The target was a putative adenylate kinase.

Target sequence: MIIALTGTPGTGKTTVASFLKRRGYRVVELNSLAKEKGFVEGYDVERDCSIIDLEKLETYLKEKLFAADAQLLLDGHLSHFIKFVDIVVVLRCHPRDLEKRLREKGWNERKIQENVEAETFDVILCEAVEIHGEESLFEIDTTDRTPEEVAEIIEDVVCGRYNKEEHHIGSVDWSEEILRGDGDGVGHST

Starting minibinder sequence: MTEPLRAKIEIYSIIKTRSGEELEDALERMRREAEEAGDEALAAIIEAGMAFSPSELAKNPRYLQ

Folding the sequences together gives this model.
Amino acid sequence: MIIALTGTPGTGKTTVASFLKRRGYRVVELNSLAKEKGFVEGYDVERDCSIIDLEKLETYLKEKLFAADAQLLLDGHLSHFIKFVDIVVVLRCHPRDLEKRLREKGWNERKIQENVEAETFDVILCEAVEIHGEESLFEIDTTDRTPEEVAEIIEDVVCGRYNKEEHHIGSVDWSEEILRGDGDGVGHST
Amino acid sequence: MTEPLRAKIEIYSIIKTRSGEELEDALERMRREAEEAGDEALAAIIEAGMAFSPSELAKNPRYLQ
Repeated sequence: MIIALTGTPGTGKTTVASFLKRRGYRVVELNSLAKEKGFVEGYDVERDCSIIDLEKLETYLKEKLFAADAQLLLDGHLSHFIKFVDIVVVLRCHPRDLEKRLREKGWNERKIQENVEAETFDVILCEAVEIHGEESLFEIDTTDRTPEEVAEIIEDVVCGRYNKEEHHIGSVDWSEEILRGDGDGVGHST
Repeated sequence: MTEPLRAKIEIYSIIKTRSGEELEDALERMRREAEEAGDEALAAIIEAGMAFSPSELAKNPRYLQ
């Protein structure tokens, strides 16, 4: 089985993946792999980051994963773009907590606000539904859960130990944060 | 799938495929239709989508973080 573990940067994907690795999952960190193999098509100076060549990355993964014997976890905020995965798990985080986490990482304000807005508007879910449809998509709110608790939920999903309404898409919705507003005169930085 | 998520998917699709005045007109029409139908929650979601920076957010999801 091939699992895409995705979510907005700052939702804790890599820490969760490390717990699953200890449970026997083969973990591939897509950002590290893309850098190592040079699957980069450009650089965004304003955001201070590389632009991944998704076509090269997907081709490489397909060739290397064909004979895989273990349960495989693709860890990365772009993993849902890999079309041949069996399920997609989207980690979610309350926008206010996400903002704090990204600021602690030292990200610049524009990059923080773009990703907080993306989490608030469900951008990764929208991308994943467009590629995979609804049936194989799950979401997990990480706001008040430890990484180990999240890893246990993922294993339950993989093993079919869940009810059908639990963790399927649409269970997490931040639209009320948009309607309430976040602060007076500070914009999206608060 | 919930109604809020379905609306966001439609808005996201418009943001990805249109630009400039065409994009603004499409979202404004969608918002106005929601208001005329009395669907205040949908209209608010459309307004939030209009506040995004669509060309930056929707067209560059491939960054290494």

All structures and binding effects were model predictions, and experiments might show otherwise.

The first variant, L5F+F52Y, had lower predicted affinity than the starting design, which remained the reference. In the binder's first helix, L5 had rested against target D122, L125 and I169, while F52 in the third helix had met target E117 and F121. No reliable pose emerged, so the effect of either larger side chain could not be traced.

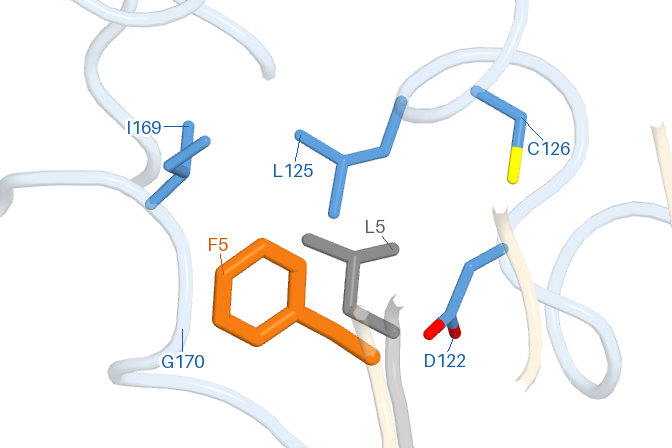
L5F is shown beside target D122, L125 and I169, with the old side chain gray, the new one orange and target residues blue. Throughout, dashed lines are the polar contacts of just the one model drawn; only those that persist from model to model count as bonds in the text.

With F52H+Q65V, computed binding went down. The more polar histidine kept target F121 but lost E117, and valine at the binder's C-terminus retained target H77 while giving up P9 and W107. Binder K8 and I11 also left F121, suggesting a looser fit along the first helix.

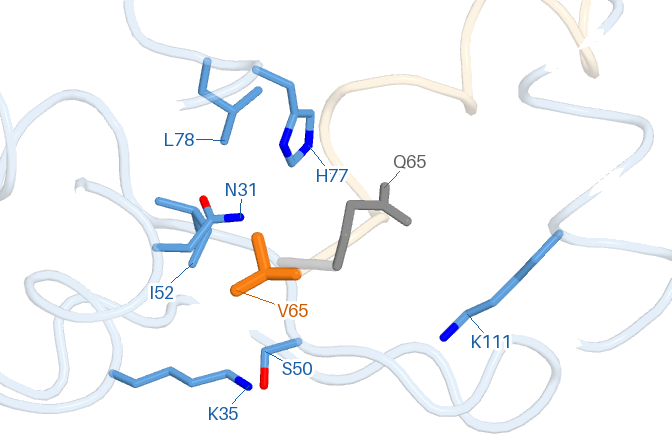
Q65V is shown near target H77 and L78.

Y12H+F52V was predicted to be harmful. In the first helix, histidine stayed against target V123 and C126 but traded the tyrosine's hydrogen bond to E127 for one to the F121 backbone. Binder V52 reached F121 but not E117. Both replacements were smaller and may have covered this partly nonpolar surface less well.

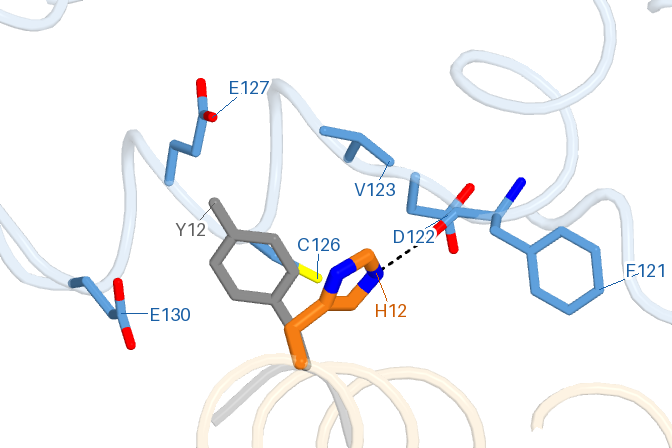
Y12H is shown with target F121, V123, C126 and E127.

Predicted affinity was far lower for K8E+F52Y, which had no dependable pose. Binder K8, in the first helix, had lain against target F121 and formed salt bridges with D122 and D173. A glutamate would probably be repelled by those carboxylates, although the accompanying tyrosine prevented a clean attribution.

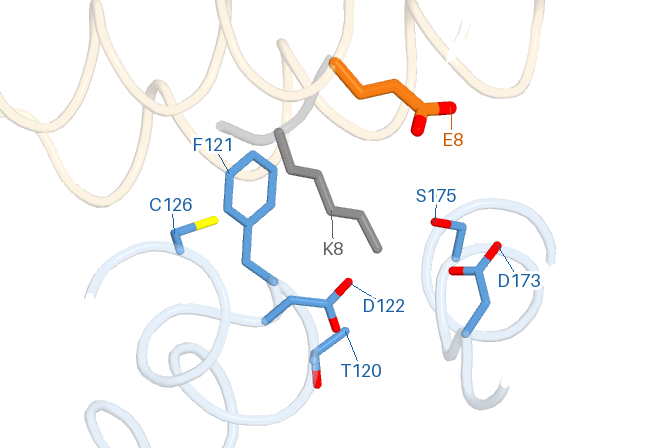
K8E is overlaid on the earlier design's pose, near target F121, D122 and D173.

L5V+E56V left computed binding about the same, and the reference was kept. Binder V5 touched target D173 in place of D122, L125 and I169. In the binder's C-terminal loop, V56 gave up the salt bridge to target R47 and only grazed E117. That bridge appeared dispensable, though new contacts, such as binder M1 with target I169, may have compensated.

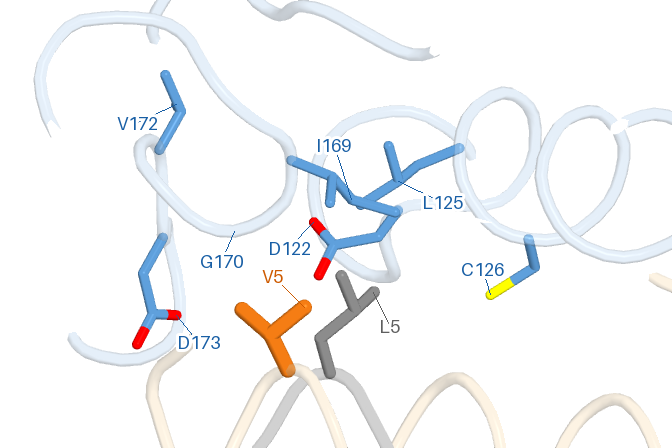
L5V is shown among target D122, L125, I169 and D173.

For K8E+Y63N, computed binding went down sharply and the pose was uncertain. Besides the charge reversal, this variant removed a C-terminal loop tyrosine that had hydrogen-bonded to target D44 and nestled against R47, C49 and I51. Asparagine could hardly fill that space, but the recurrence of K8E in a large loss also cast suspicion on the glutamate.

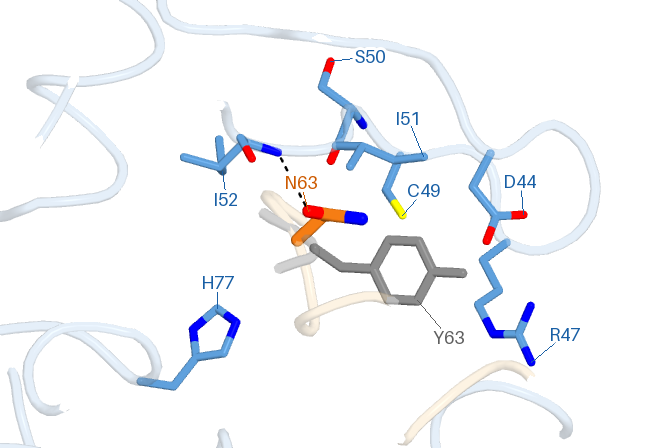
Y63N is shown with target D44, R47, C49 and I51.

The variant I9A+L64M was predicted to be harmful and could not be placed with confidence. Binder I9, in the first helix, had covered target C126 and V129, while loop residue L64 had sat among target N31, K35, S50 and I52. Lost nonpolar bulk at position 9 or the more flexible methionine could have been responsible.

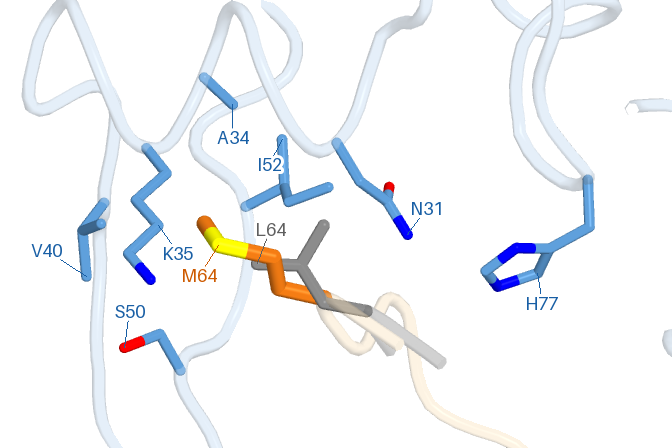
L64M is shown among target N31, K35, S50 and I52.

I9L+S13R gave much higher predicted affinity and became the reference. Leucine kept target C126 and exchanged V129 for E130. One helical turn along, binder S13 had made no lasting contact, whereas arginine reached target E130 and formed a salt bridge. This charge pairing plausibly contributed, though it was not tested alone, and the gain came despite binder Y12 losing its hydrogen bond to target E127.

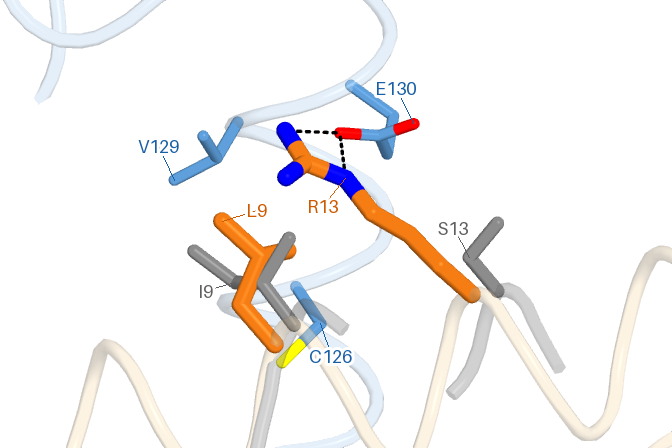
I9L and S13R are shown facing target C126, V129 and E130.

Computed binding went up again with L5F+E56S, which was carried forward. Phenylalanine kept the leucine's contacts with target L125 and I169 and added D122 and V129, apparently filling this largely hydrophobic patch more fully. Serine withdrew from target R47, and binder R6 gained a salt bridge to target E134. Since L5F had earlier accompanied a loss, its value seemed to depend on the surrounding sequence.

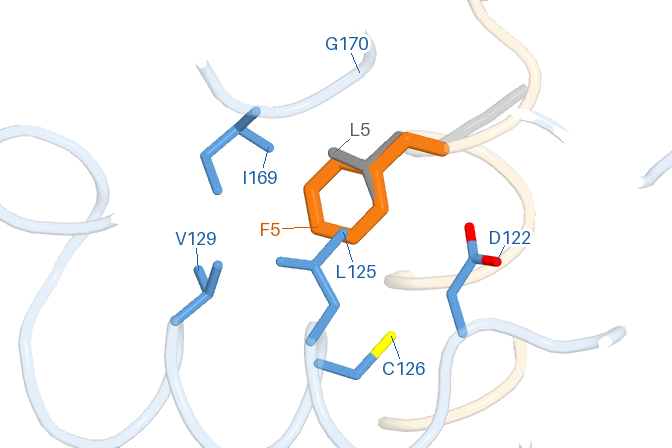
L5F is shown with target D122, L125, V129 and I169.

A51L+F52Y, in the third helix, lowered predicted affinity. Neither alanine nor leucine at position 51 held a stable contact. The tyrosine kept target E117 but left F121 and V123 for V186, and the bridge from binder R6 to target E134 disappeared. The ring's departure from its nonpolar partners was a possible cause.

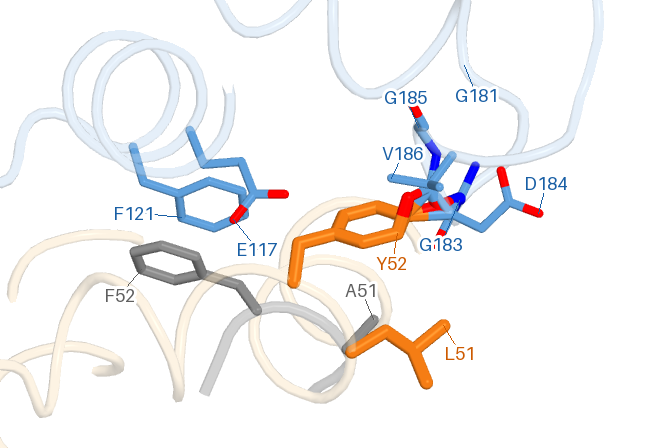
F52Y and A51L are shown near target E117, F121 and V186.

K8Y+R62W was also predicted to be harmful. Tyrosine preserved contact with target F121 and D122 and a hydrogen bond to S175, but lost the salt bridges to D122 and D173 and the hydrogen bond to the T120 backbone. In the binder's loop, tryptophan kept target F81 and added L54, L78 and a backbone hydrogen bond to I52. As with K8E, removing the positive charge from an acidic site may have been costly.

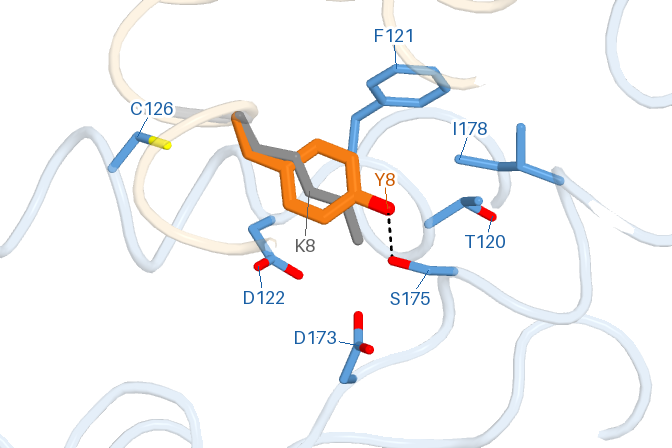
K8Y is shown with target F121, D122, D173 and S175.

Predicted affinity was higher with A41S+P54R, the next reference. Both positions lay in the third helix, where residue 41 only brushed target L179 and residue 54 had no persistent partner, before or after mutation. Their contacts did not explain the gain. Replacing proline may have changed the helix end, and elsewhere binder T2 and F5 made new interactions with target G170.

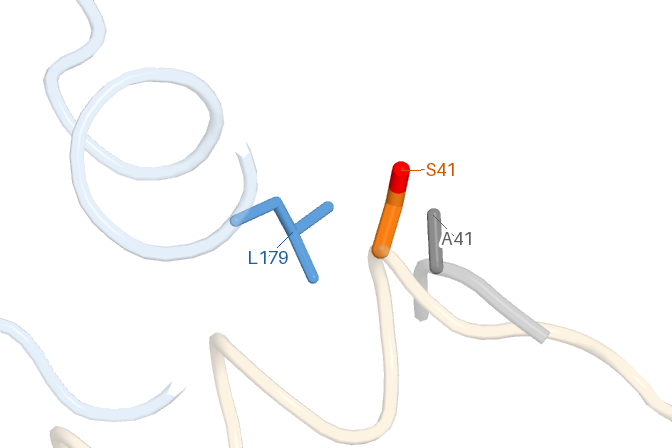
A41S is shown beside target L179.

On this background, A51L+F52Y was predicted to be helpful and was retained. Leucine lay against target E117, as alanine now had, and the tyrosine stayed on F121 and V123. Binder M1 and T2 also gained backbone hydrogen bonds with target E134 and I169, respectively. The same mutations had lowered computed binding before A41S+P54R, so that change may have allowed the ring to remain seated.

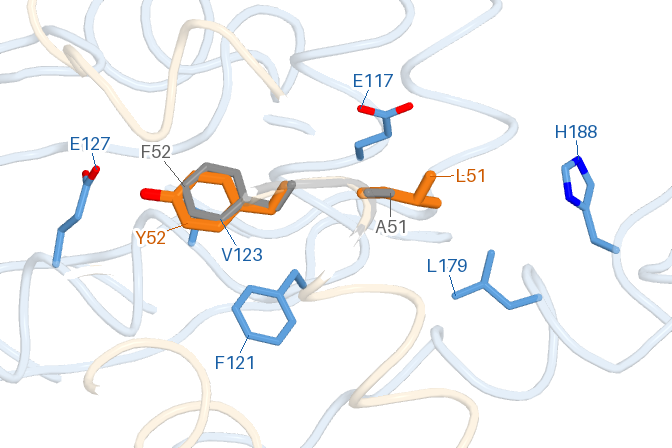
F52Y and A51L are shown with target E117, F121 and V123.

E47Q+A48G was predicted to be harmless but brought no clear gain, leaving the reference unchanged. In the third helix, glutamine replaced a salt bridge to target R180 with contact to I178, and glycine kept little of the alanine's contact with F121. Binder A44 newly met target I178 and L179, perhaps offsetting these losses.

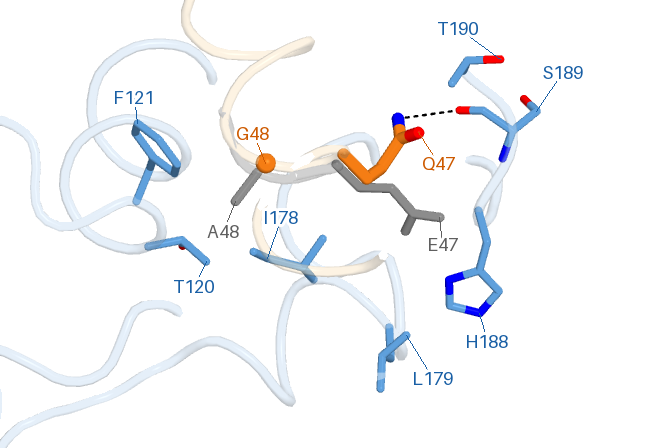
E47Q and A48G are shown near target F121, I178 and L179.

Y52L+P61K sent computed binding steeply down. Leucine still touched target F121 and V123, but loop residue 61 left target F81 and, as lysine, scarcely reached I51. Binder M1 and T2 lost their backbone hydrogen bonds to target E134 and I169. Losing the aromatic ring, the proline's rigidity or both may have unsettled the interface.

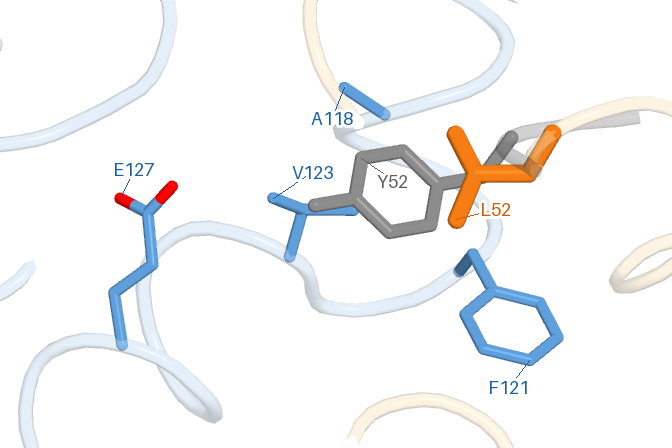
Y52L is shown with target F121 and V123.

The best design overall combined L5F+I9L+S13R+A41S+A51L+F52Y+P54R+E56S. It had a confidently modelled interface and far higher predicted affinity than the starting design.

Final sequence: MTEPFRAKLEIYRIIKTRSGEELEDALERMRREAEEAGDESLAAIIEAGMLYSRSSLAKNPRYLQ

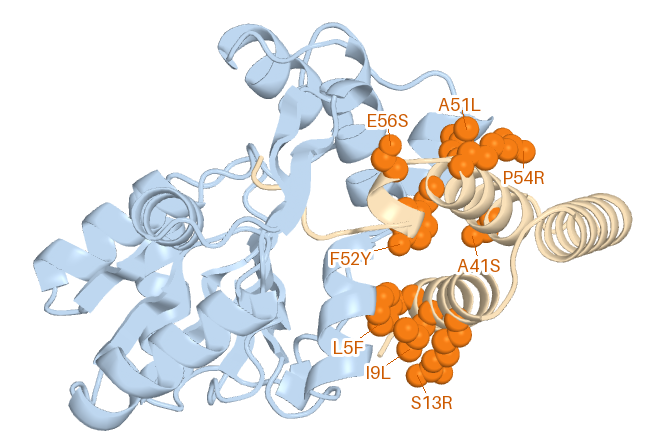
The final complex is shown with the target pale blue, the binder pale orange and side chains that differ from the start as orange spheres.

Taken together, the predictions favored a first helix that matched both the charge and the nonpolar patches of the target. This meant lysine at binder position 8 against target D122 and D173, and arginine at 13 against target E130. It also meant phenylalanine at 5 over target L125, V129 and I169, with leucine at 9 and tyrosine at 12 around target C126. In the third helix, they favored an aromatic residue at 52 seated on target F121 and V123, although tyrosine there, with leucine at 51, helped only once A41S+P54R was present. The binder's C-terminal loop retained P61 on target F81, Y63 among target D44, R47, C49 and I51, and L64 against target N31, K35 and S50.

Acidic residues at binder positions 47 and 56 appeared optional. The changes to avoid, by these predictions, were removal or especially reversal of the charge at 8, smaller side chains at 9, 12, 52 or 63, and loss of the proline at 61. Because mutations were always made in pairs, each of these preferences remained an inference.